# A nanobody against the strands of a DUF2442 protein

A phenylalanine lies exposed on the strands of our target, flanked by leucine and isoleucine side chains and bordered by polar and charged ones. The target is a DUF2442 domain-containing protein from Bacteroidota, and the binder is a nanobody.

The target sequence: MKFTETILDDEVKPVKVVKAELLSDFKIFLIFDDSHQQIVDFYDFLRFSKHESTRKFLNPALFQNFSIVNGNLNWNDYEMCFPIWDLYIGNIVK

The starting nanobody: DVQLVESGGGLVQPGGSLRLSCAASESIAGINILAWYRQGPGEQRELVAVIDSKGDTAYADSVKGRFTISRDNAKNMVYLLMSNLRPEDTAVYYCNRNDKEPWGQGTQVTVSS

The predicted pose of the binder on its target:
Amino acid sequence: MKFTETILDDEVKPVKVVKAELLSDFKIFLIFDDSHQQIVDFYDFLRFSKHESTRKFLNPALFQNFSIVNGNLNWNDYEMCFPIWDLYIGNIVK
Amino acid sequence: DVQLVESGGGLVQPGGSLRLSCAASESIAGINILAWYRQGPGEQRELVAVIDSKGDTAYADSVKGRFTISRDNAKNMVYLLMSNLRPEDTAVYYCNRNDKEPWGQGTQVTVSS
Repeated sequence: MKFTETILDDEVKPVKVVKAELLSDFKIFLIFDDSHQQIVDFYDFLRFSKHESTRKFLNPALFQNFSIVNGNLNWNDYEMCFPIWDLYIGNIVK
Repeated sequence: DVQLVESGGGLVQPGGSLRLSCAASESIAGINILAWYRQGPGEQRELVAVIDSKGDTAYADSVKGRFTISRDNAKNMVYLLMSNLRPEDTAVYYCNRNDKEPWGQGTQVTVSS
């Protein structure tokens, strides 16, 4: 039973990224479909990752190659992606 | 309902500096993101710099190290200090909060010898 989905179906509508602008220093400016805006800094997440499949995105040529898929950021066919609410609040290092 | 009015543009030689100003019609203290955009001749409008309510900033690669965005919540002002200007910086510059209408008239910056 998907308890969380039933309770939050109408109350918690998933926000969607509608625009993502790459900025310098591994930052991305995001606009969500509710007009919320966020600057997200990926540098500390990338450099402190224990996984080479993540740290490779410290290469700017790889990092710039993201897209918006199904309303969320996506790198290299889901090799790197983030929970939408972490992007929304700008806190991806947990 | 916040109106944002840009000023401070002009003609400048390459290597020169300008400070653009953006005056808000009401308090900006409650506005998280404020940004400068620019649109060159025949180009689409592009994001140049952003600043949040904590004062954290981010810049396009093309202007990083040359431009500085700042905000003064007490004066309801946003600024763009541009230095080491290049001909490719020629554009109409816009201040905006939502990357959406309404856009102001903008302020023209022309970098030419």

Every structure and binding outcome here is a computational prediction, not a measurement. Numbering runs sequentially along each chain rather than by an antibody scheme.

That phenylalanine is target Phe29, and in the starting model the binder's Ile33, Leu47 and Val50 gather around it. The binder's CDR2 loop runs past target Leu23, Ser24 and Lys27, while CDR3 reaches target Lys19, Ile31 and Gln37. We compare each candidate with the reference, meaning the best design so far.

## Where CDR2 and CDR3 meet the target

We begin with A58M/Y59F/R97Y/D99Q. Binder Ala58 rests against target Leu23 and Lys27, and the backbones of binder Tyr59 and Arg97 hydrogen-bond to target Ser24 and Gln37, respectively. Binder Asp99 touches target Ile31 and forms a salt bridge with Lys19. The set is predicted to weaken binding greatly. No reliable pose emerges, and we cannot single out a cause.

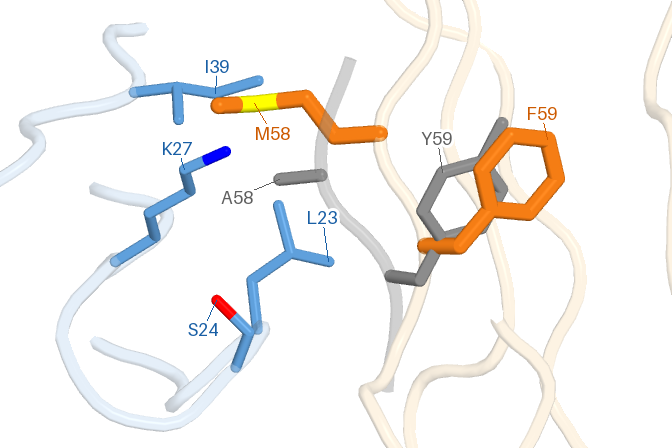
A58M and Y59F near target Leu23, Ser24 and Lys27, with old side chains gray, new ones orange and target residues blue. Only one of the repeated predictions is pictured each time, with dashes for its possible hydrogen bonds; only those that persist from model to model count as bonds in the text.

Next comes I33L/D52A/T57I/D99E. Binder Ile33 lies against target Phe29, Gln37 and Ile39, and binder Asp52 grazes Ile39. The binder's Thr57 backbone bonds to target Lys27, and its Asp99 pairs with target Lys19. The calculation strongly disfavors this candidate and cannot place it with confidence, leaving the individual substitutions unjudged.

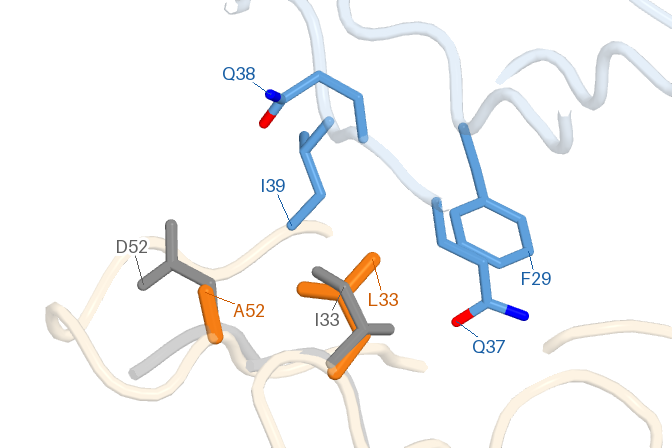
I33L and D52A beside target Phe29, Gln37, Gln38 and Ile39.

Now take Y59R alone, where the binder's tyrosine holds target Ser24 through its backbone. Affinity is expected to fall sharply. There is no dependable structure to inspect, though a positive charge may be awkward so near target Lys27 and the binder's own Lys64.

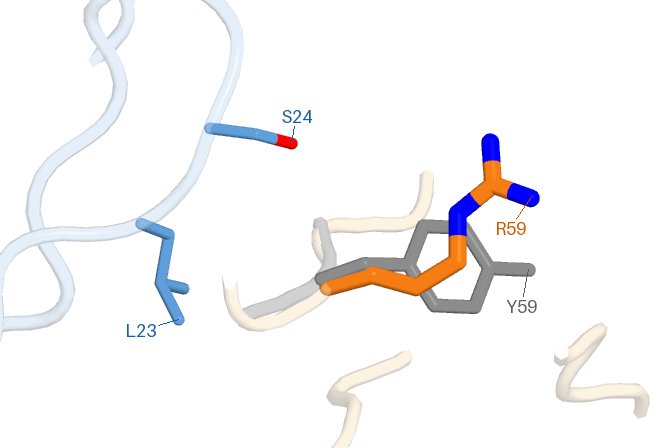
Y59R laid onto the reference pose, with target Leu23 and Ser24.

D99F replaces the binder aspartate that meets target Lys19 and Ile31. Much weaker binding is predicted, with no settled pose. A phenyl ring cannot form a salt bridge, and any nonpolar contact it offers presumably fails to compensate.

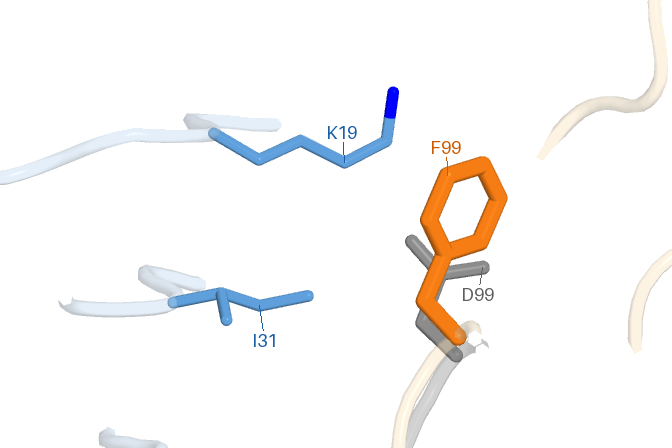
D99F with target Lys19 and Ile31.

## CDR2, from target Ser24 to Ile39

Binder Val50 sits on target Phe29 and Ile39, and V50Y puts a large aromatic residue there. This is disfavored by the calculation. The nanobody adopts a different pose, with the tyrosine touching target Leu23, Lys27 and Ile39 and hydrogen-bonding to Ser24. It no longer touches Phe29, which suggests that the ring cannot fit where valine does.

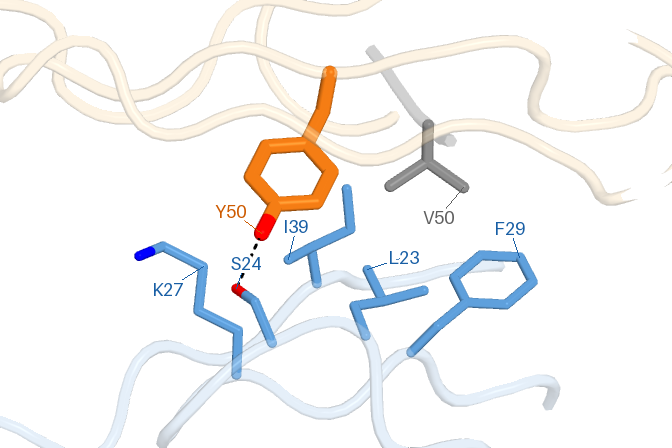
V50Y among target Leu23, Ser24, Lys27, Phe29 and Ile39.

With Y59M, a flexible, uncharged side chain replaces the binder tyrosine whose backbone bonds to target Ser24. Predicted affinity is essentially unchanged. Methionine keeps the same hydrogen bonds, so the ring appears dispensable. The reference keeps its tyrosine.

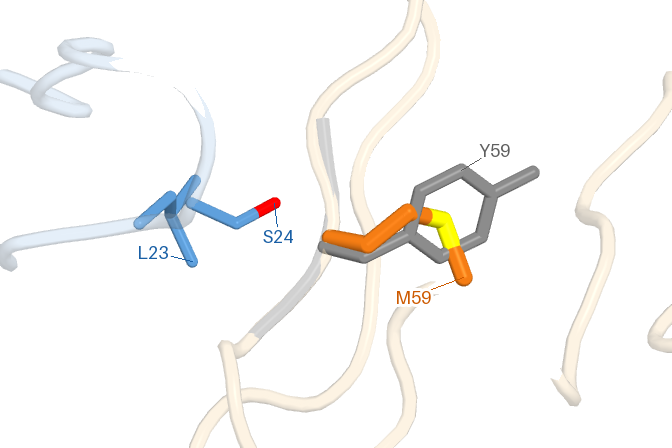
Y59M next to target Leu23 and Ser24.

Consider D56I/A58T/Y59N/D99G. Binder Asp56 only brushes target Ile39, while the other positions supply the contacts with target Leu23, Lys27, Ser24, Lys19 and Ile31. A large loss of affinity is expected, and the pose is uncertain. Removing the salt bridge or crowding position 58 could contribute, but we cannot separate them.

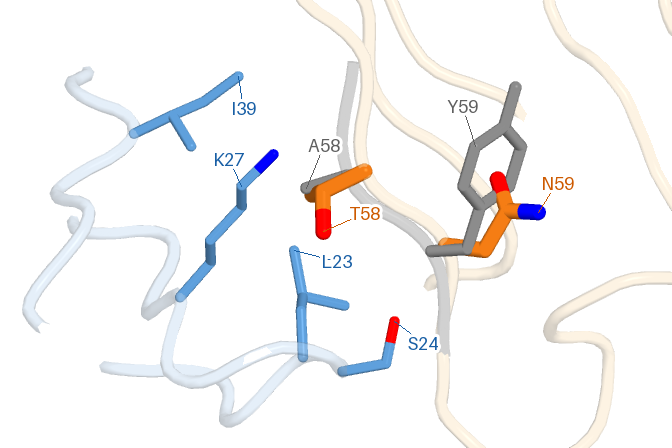
A58T and Y59N laid onto the reference pose, near target Leu23, Ser24 and Lys27.

A58D changes only the binder alanine tucked against target Leu23 and Lys27. It is predicted to weaken binding severely, and no trustworthy pose results. You might imagine aspartate pairing with that lysine, but the likelier reading is that a charge is costly in a snug spot beside a leucine.

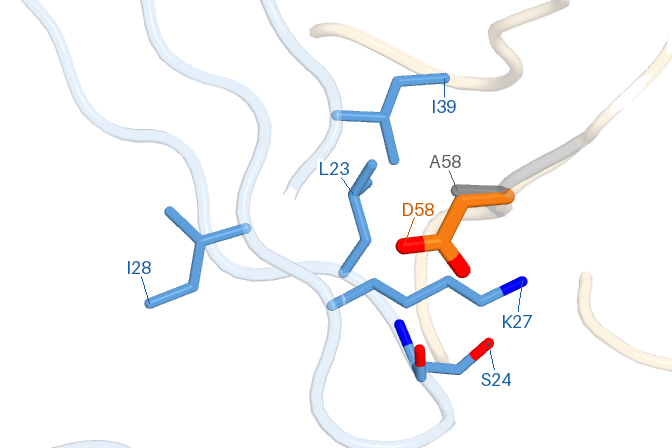
A58D laid onto the reference pose, with target Leu23, Ser24 and Lys27.

Then we have D56M/T57Q/R97L/E101G. Binder Asp56 skims target Ile39, the backbones of binder Thr57 and Arg97 bond to target Lys27 and Gln37, and binder Glu101 has no lasting partner on the target. This combination is predicted to strengthen binding, and it becomes the reference.

Met56 now lies across target Lys27, Ile39 and Asp41. Gln57 hardly reaches Lys27, and Leu97 keeps the backbone bond. Elsewhere, binder Ile33 gains target Gln38, while binder Asp99 draws away from target Lys19. Trading an acid near Asp41 for a nonpolar chain that covers Ile39 plausibly helps, but the credit belongs to the whole set.

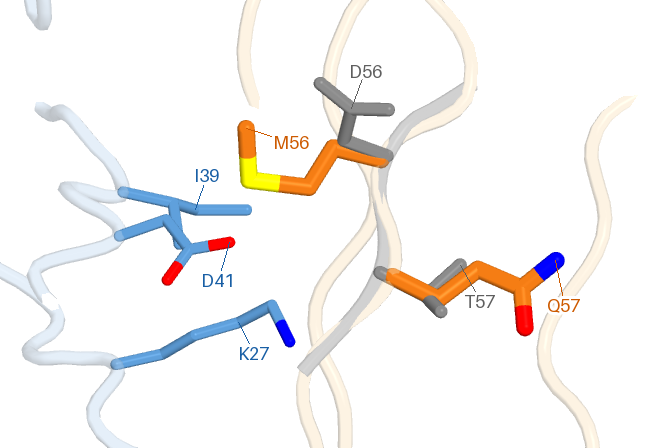
D56M and T57Q with target Lys27, Ile39 and Asp41, the old binder laid onto the new pose.

## CDR1 and CDR2 around target Phe29

On this reference we try N32K/I33V/Y59R/D99T. Binder Asn32 lightly touches target Gln37 and Gln38, and binder Ile33 contacts both, plus Phe29 and Ile39. The binder's Tyr59 and Asp99 meet target Ser24 and Ile31, respectively. The candidate is expected to reduce affinity.

Lys32 just brushes Gln38, and the shorter Val33 loses Ile39. That loss may outweigh new hydrogen bonds from the Thr99 backbone to target Gln37 and from binder Lys100 to target Ser35, though no substitution is isolated. Notice that Arg59 keeps the Ser24 bonds here, so arginine need not break them.

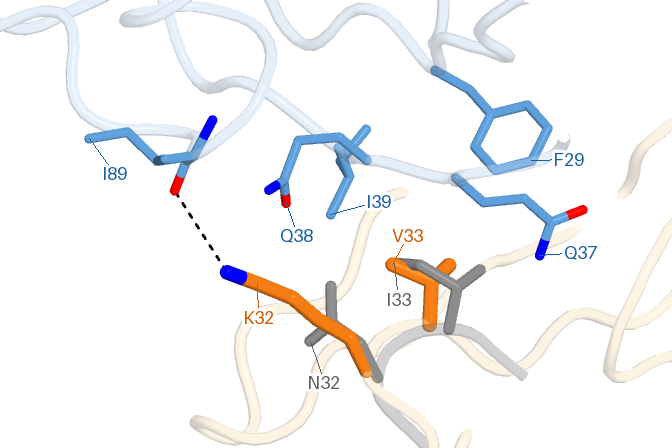
I33V and N32K with target Phe29, Gln37, Gln38 and Ile39.

I51S/D52F/Q57Y/A58S stays within CDR2. Binder Ile51 and Asp52 graze target Ile39, binder Gln57 grazes target Lys27, and binder Ala58 sits against Leu23 and Lys27. The calculation comes out heavily against it and finds no convincing pose. Such mostly slight contacts explain little, although the loop's own shape might be disturbed.

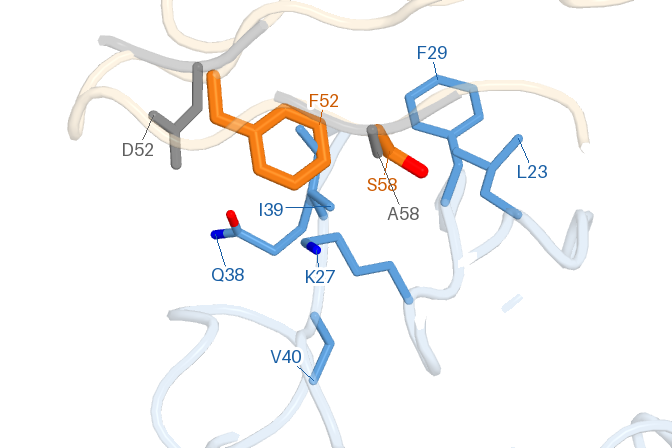
A58S and D52F laid onto the reference pose, near target Leu23, Lys27, Phe29 and Ile39.

What about I33Y, at the binder isoleucine spanning target Phe29, Gln37, Gln38 and Ile39? Binding is predicted to be far weaker. Tyrosine keeps those neighbors and even hydrogen-bonds to Gln38 and the Ile39 backbone. But binder Met56 loses its contact with target Lys27, as does binder Lys64 with target Ser24. The extra bulk probably shifts the rest of the interface.

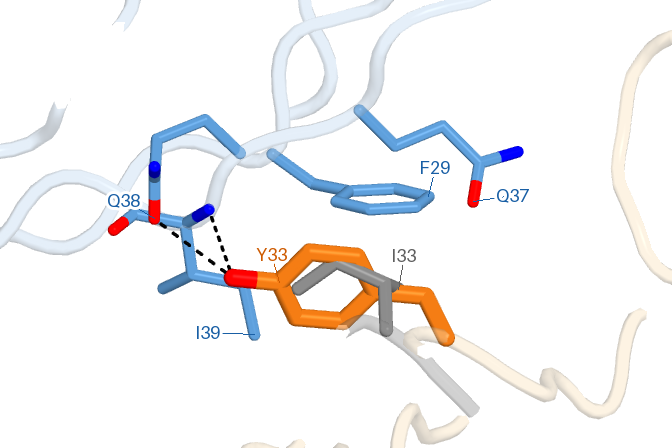
I33Y against target Phe29, Gln37, Gln38 and Ile39.

I33M exchanges the same isoleucine, on the same target patch, for an unbranched chain. It is strongly disfavored by the calculation. The local partners remain, but binder Met56 again parts from target Lys27. Perhaps a longer, more flexible residue seats the nanobody less precisely.

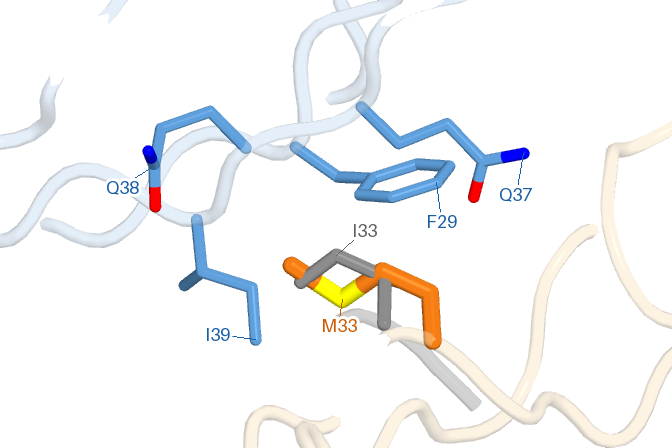
I33M with target Phe29, Gln37, Gln38 and Ile39.

In I51L/D52Y/Y59S/N98Y, binder Ile51 and Asp52 start at the fringe of target Ile39, binder Tyr59 bonds to target Ser24, and binder Asn98 skims target Gln37. Expected affinity drops steeply. Without a credible pose, the contacts cannot tell us why.

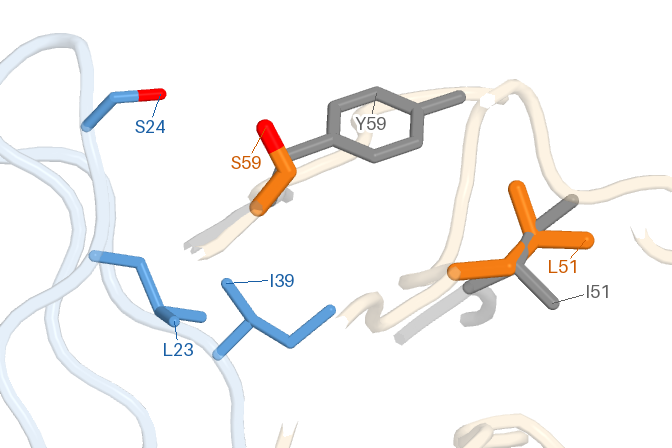
Y59S and I51L laid onto the reference pose, with target Leu23, Ser24 and Ile39.

Y59V puts a short, branched residue where the binder backbone meets target Ser24. The calculation has no real preference, and the reference stands. Valine preserves the hydrogen bonds just as methionine does, again suggesting that the main chain does the work.

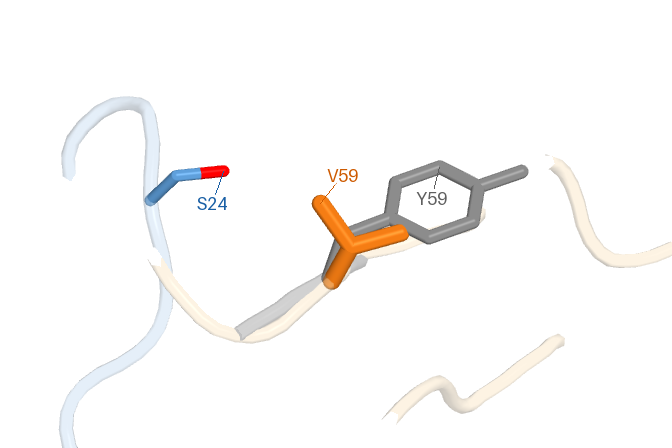
Y59V beside target Ser24.

I33L moves a methyl branch within the binder side chain that covers target Phe29, Gln37, Gln38 and Ile39. This is predicted to weaken binding, though less drastically than tyrosine or methionine. Leucine touches the same residues, so the contacts offer no explanation. I infer that isoleucine's exact shape matters.

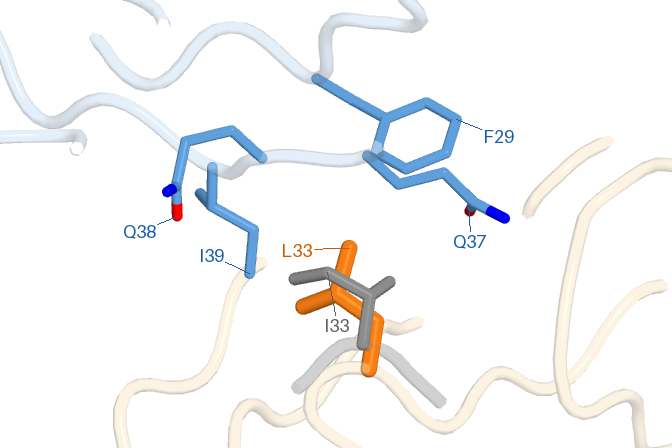
I33L facing target Phe29, Gln37, Gln38 and Ile39.

I33M/V50I/Y59T/D99Y alters binder Ile33 and Val50, both over target Phe29 and Ile39, along with the partners of target Ser24 and Ile31. The set is expected to reduce affinity greatly. Binder Ile50 and Tyr99 retain their predecessors' contacts, but Met33 loses target Phe29 and Gln37, and Thr59 loses the Ser24 bonds. Both center and edge seem to loosen, and we know I33M is strongly disfavored by itself.

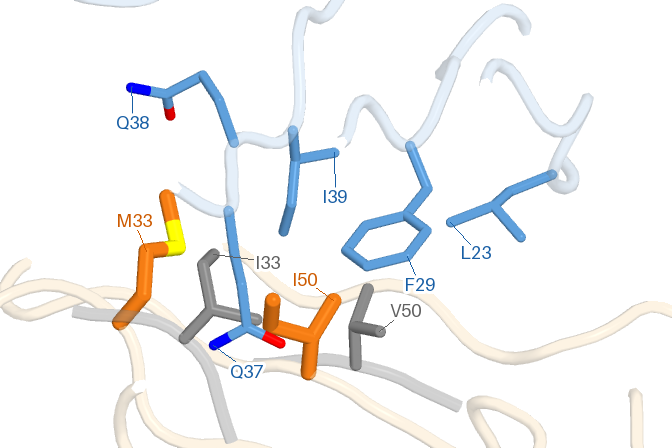
I33M and V50I among target Leu23, Phe29, Gln37, Gln38 and Ile39.

## CDR3 and target Gln37

L97G removes the side chain from a binder residue whose backbone hydrogen-bonds to target Gln37. The substitution is favored by the calculation, and we carry it into the reference. Glycine makes the same bond, so no new contact accounts for the gain. It may let the loop settle with less strain.

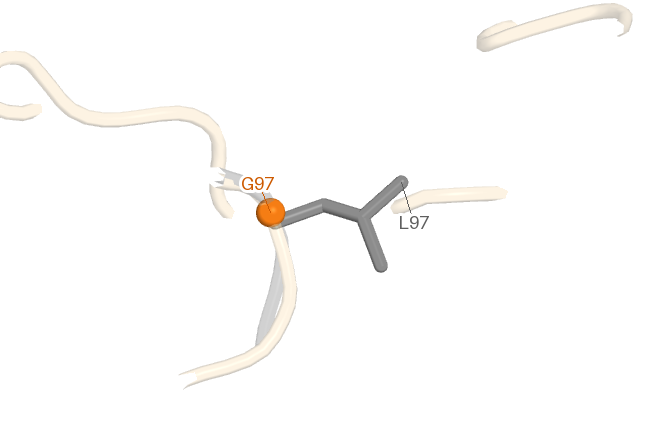
L97G in the binder, with no target residue near enough to be drawn.

D99E adds a methylene to binder Asp99, which in this reference rests only on target Ile31. It is expected to enhance affinity, and it joins the reference. Glu99 keeps Ile31, restores the salt bridge to target Lys19 and bonds through its backbone to target Gln37. Binder Asn32 also gains a hydrogen bond to target Gln38. The longer reach probably suits the lysine. Recall that D99E appears earlier in a strongly disfavored set, where its companions or the different background may mask its value.

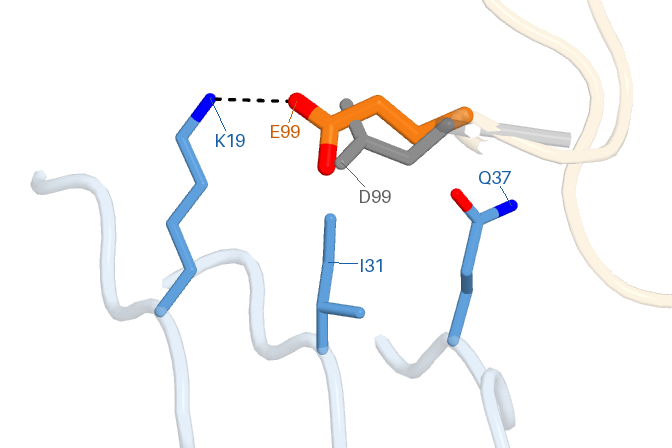
D99E with target Lys19, Ile31 and Gln37.

## The whole interface

The best design overall carries D56M/T57Q/R97G/D99E/E101G. It is predicted to bind far more strongly than the starting nanobody, and its interface is modelled with confidence.

Its sequence: DVQLVESGGGLVQPGGSLRLSCAASESIAGINILAWYRQGPGEQRELVAVIDSKGMQAYADSVKGRFTISRDNAKNMVYLLMSNLRPEDTAVYYCNGNEKGPWGQGTQVTVSS

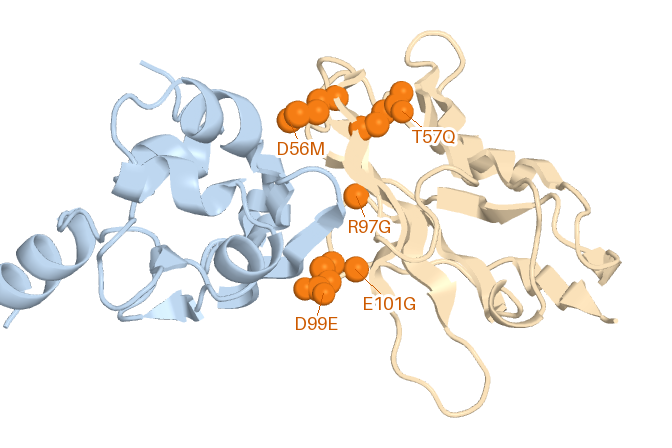
The final complex, with the target pale blue, the binder pale orange and side chains that differ from the start as orange spheres.

So what does this target want? At the center, the predictions favor compact, branched hydrophobic side chains over target Phe29 and Ile39. Binder Ile33 is preferred to leucine, methionine and tyrosine, and Val50 to tyrosine, while Leu47 completes the cluster untested. Nearby, they favor a small alanine at binder position 58 and, on the evidence of a combined change, methionine at 56.

At the edges, they favor backbone hydrogen bonds and charges that reach their partners. Binder position 59 holds target Ser24 about equally with tyrosine, methionine or valine, and glycine is preferred to leucine at 97, opposite target Gln37. Binder Glu99 pairs with target Lys19, and the unchanged Lys64 with target Asp25.

The predictions argue against extra bulk at binder positions 33 and 50, aspartate at 58, arginine at 59 and an aromatic ring in place of the acid at 99. They also caution against a new hydrogen bond that comes at the expense of the surrounding fit.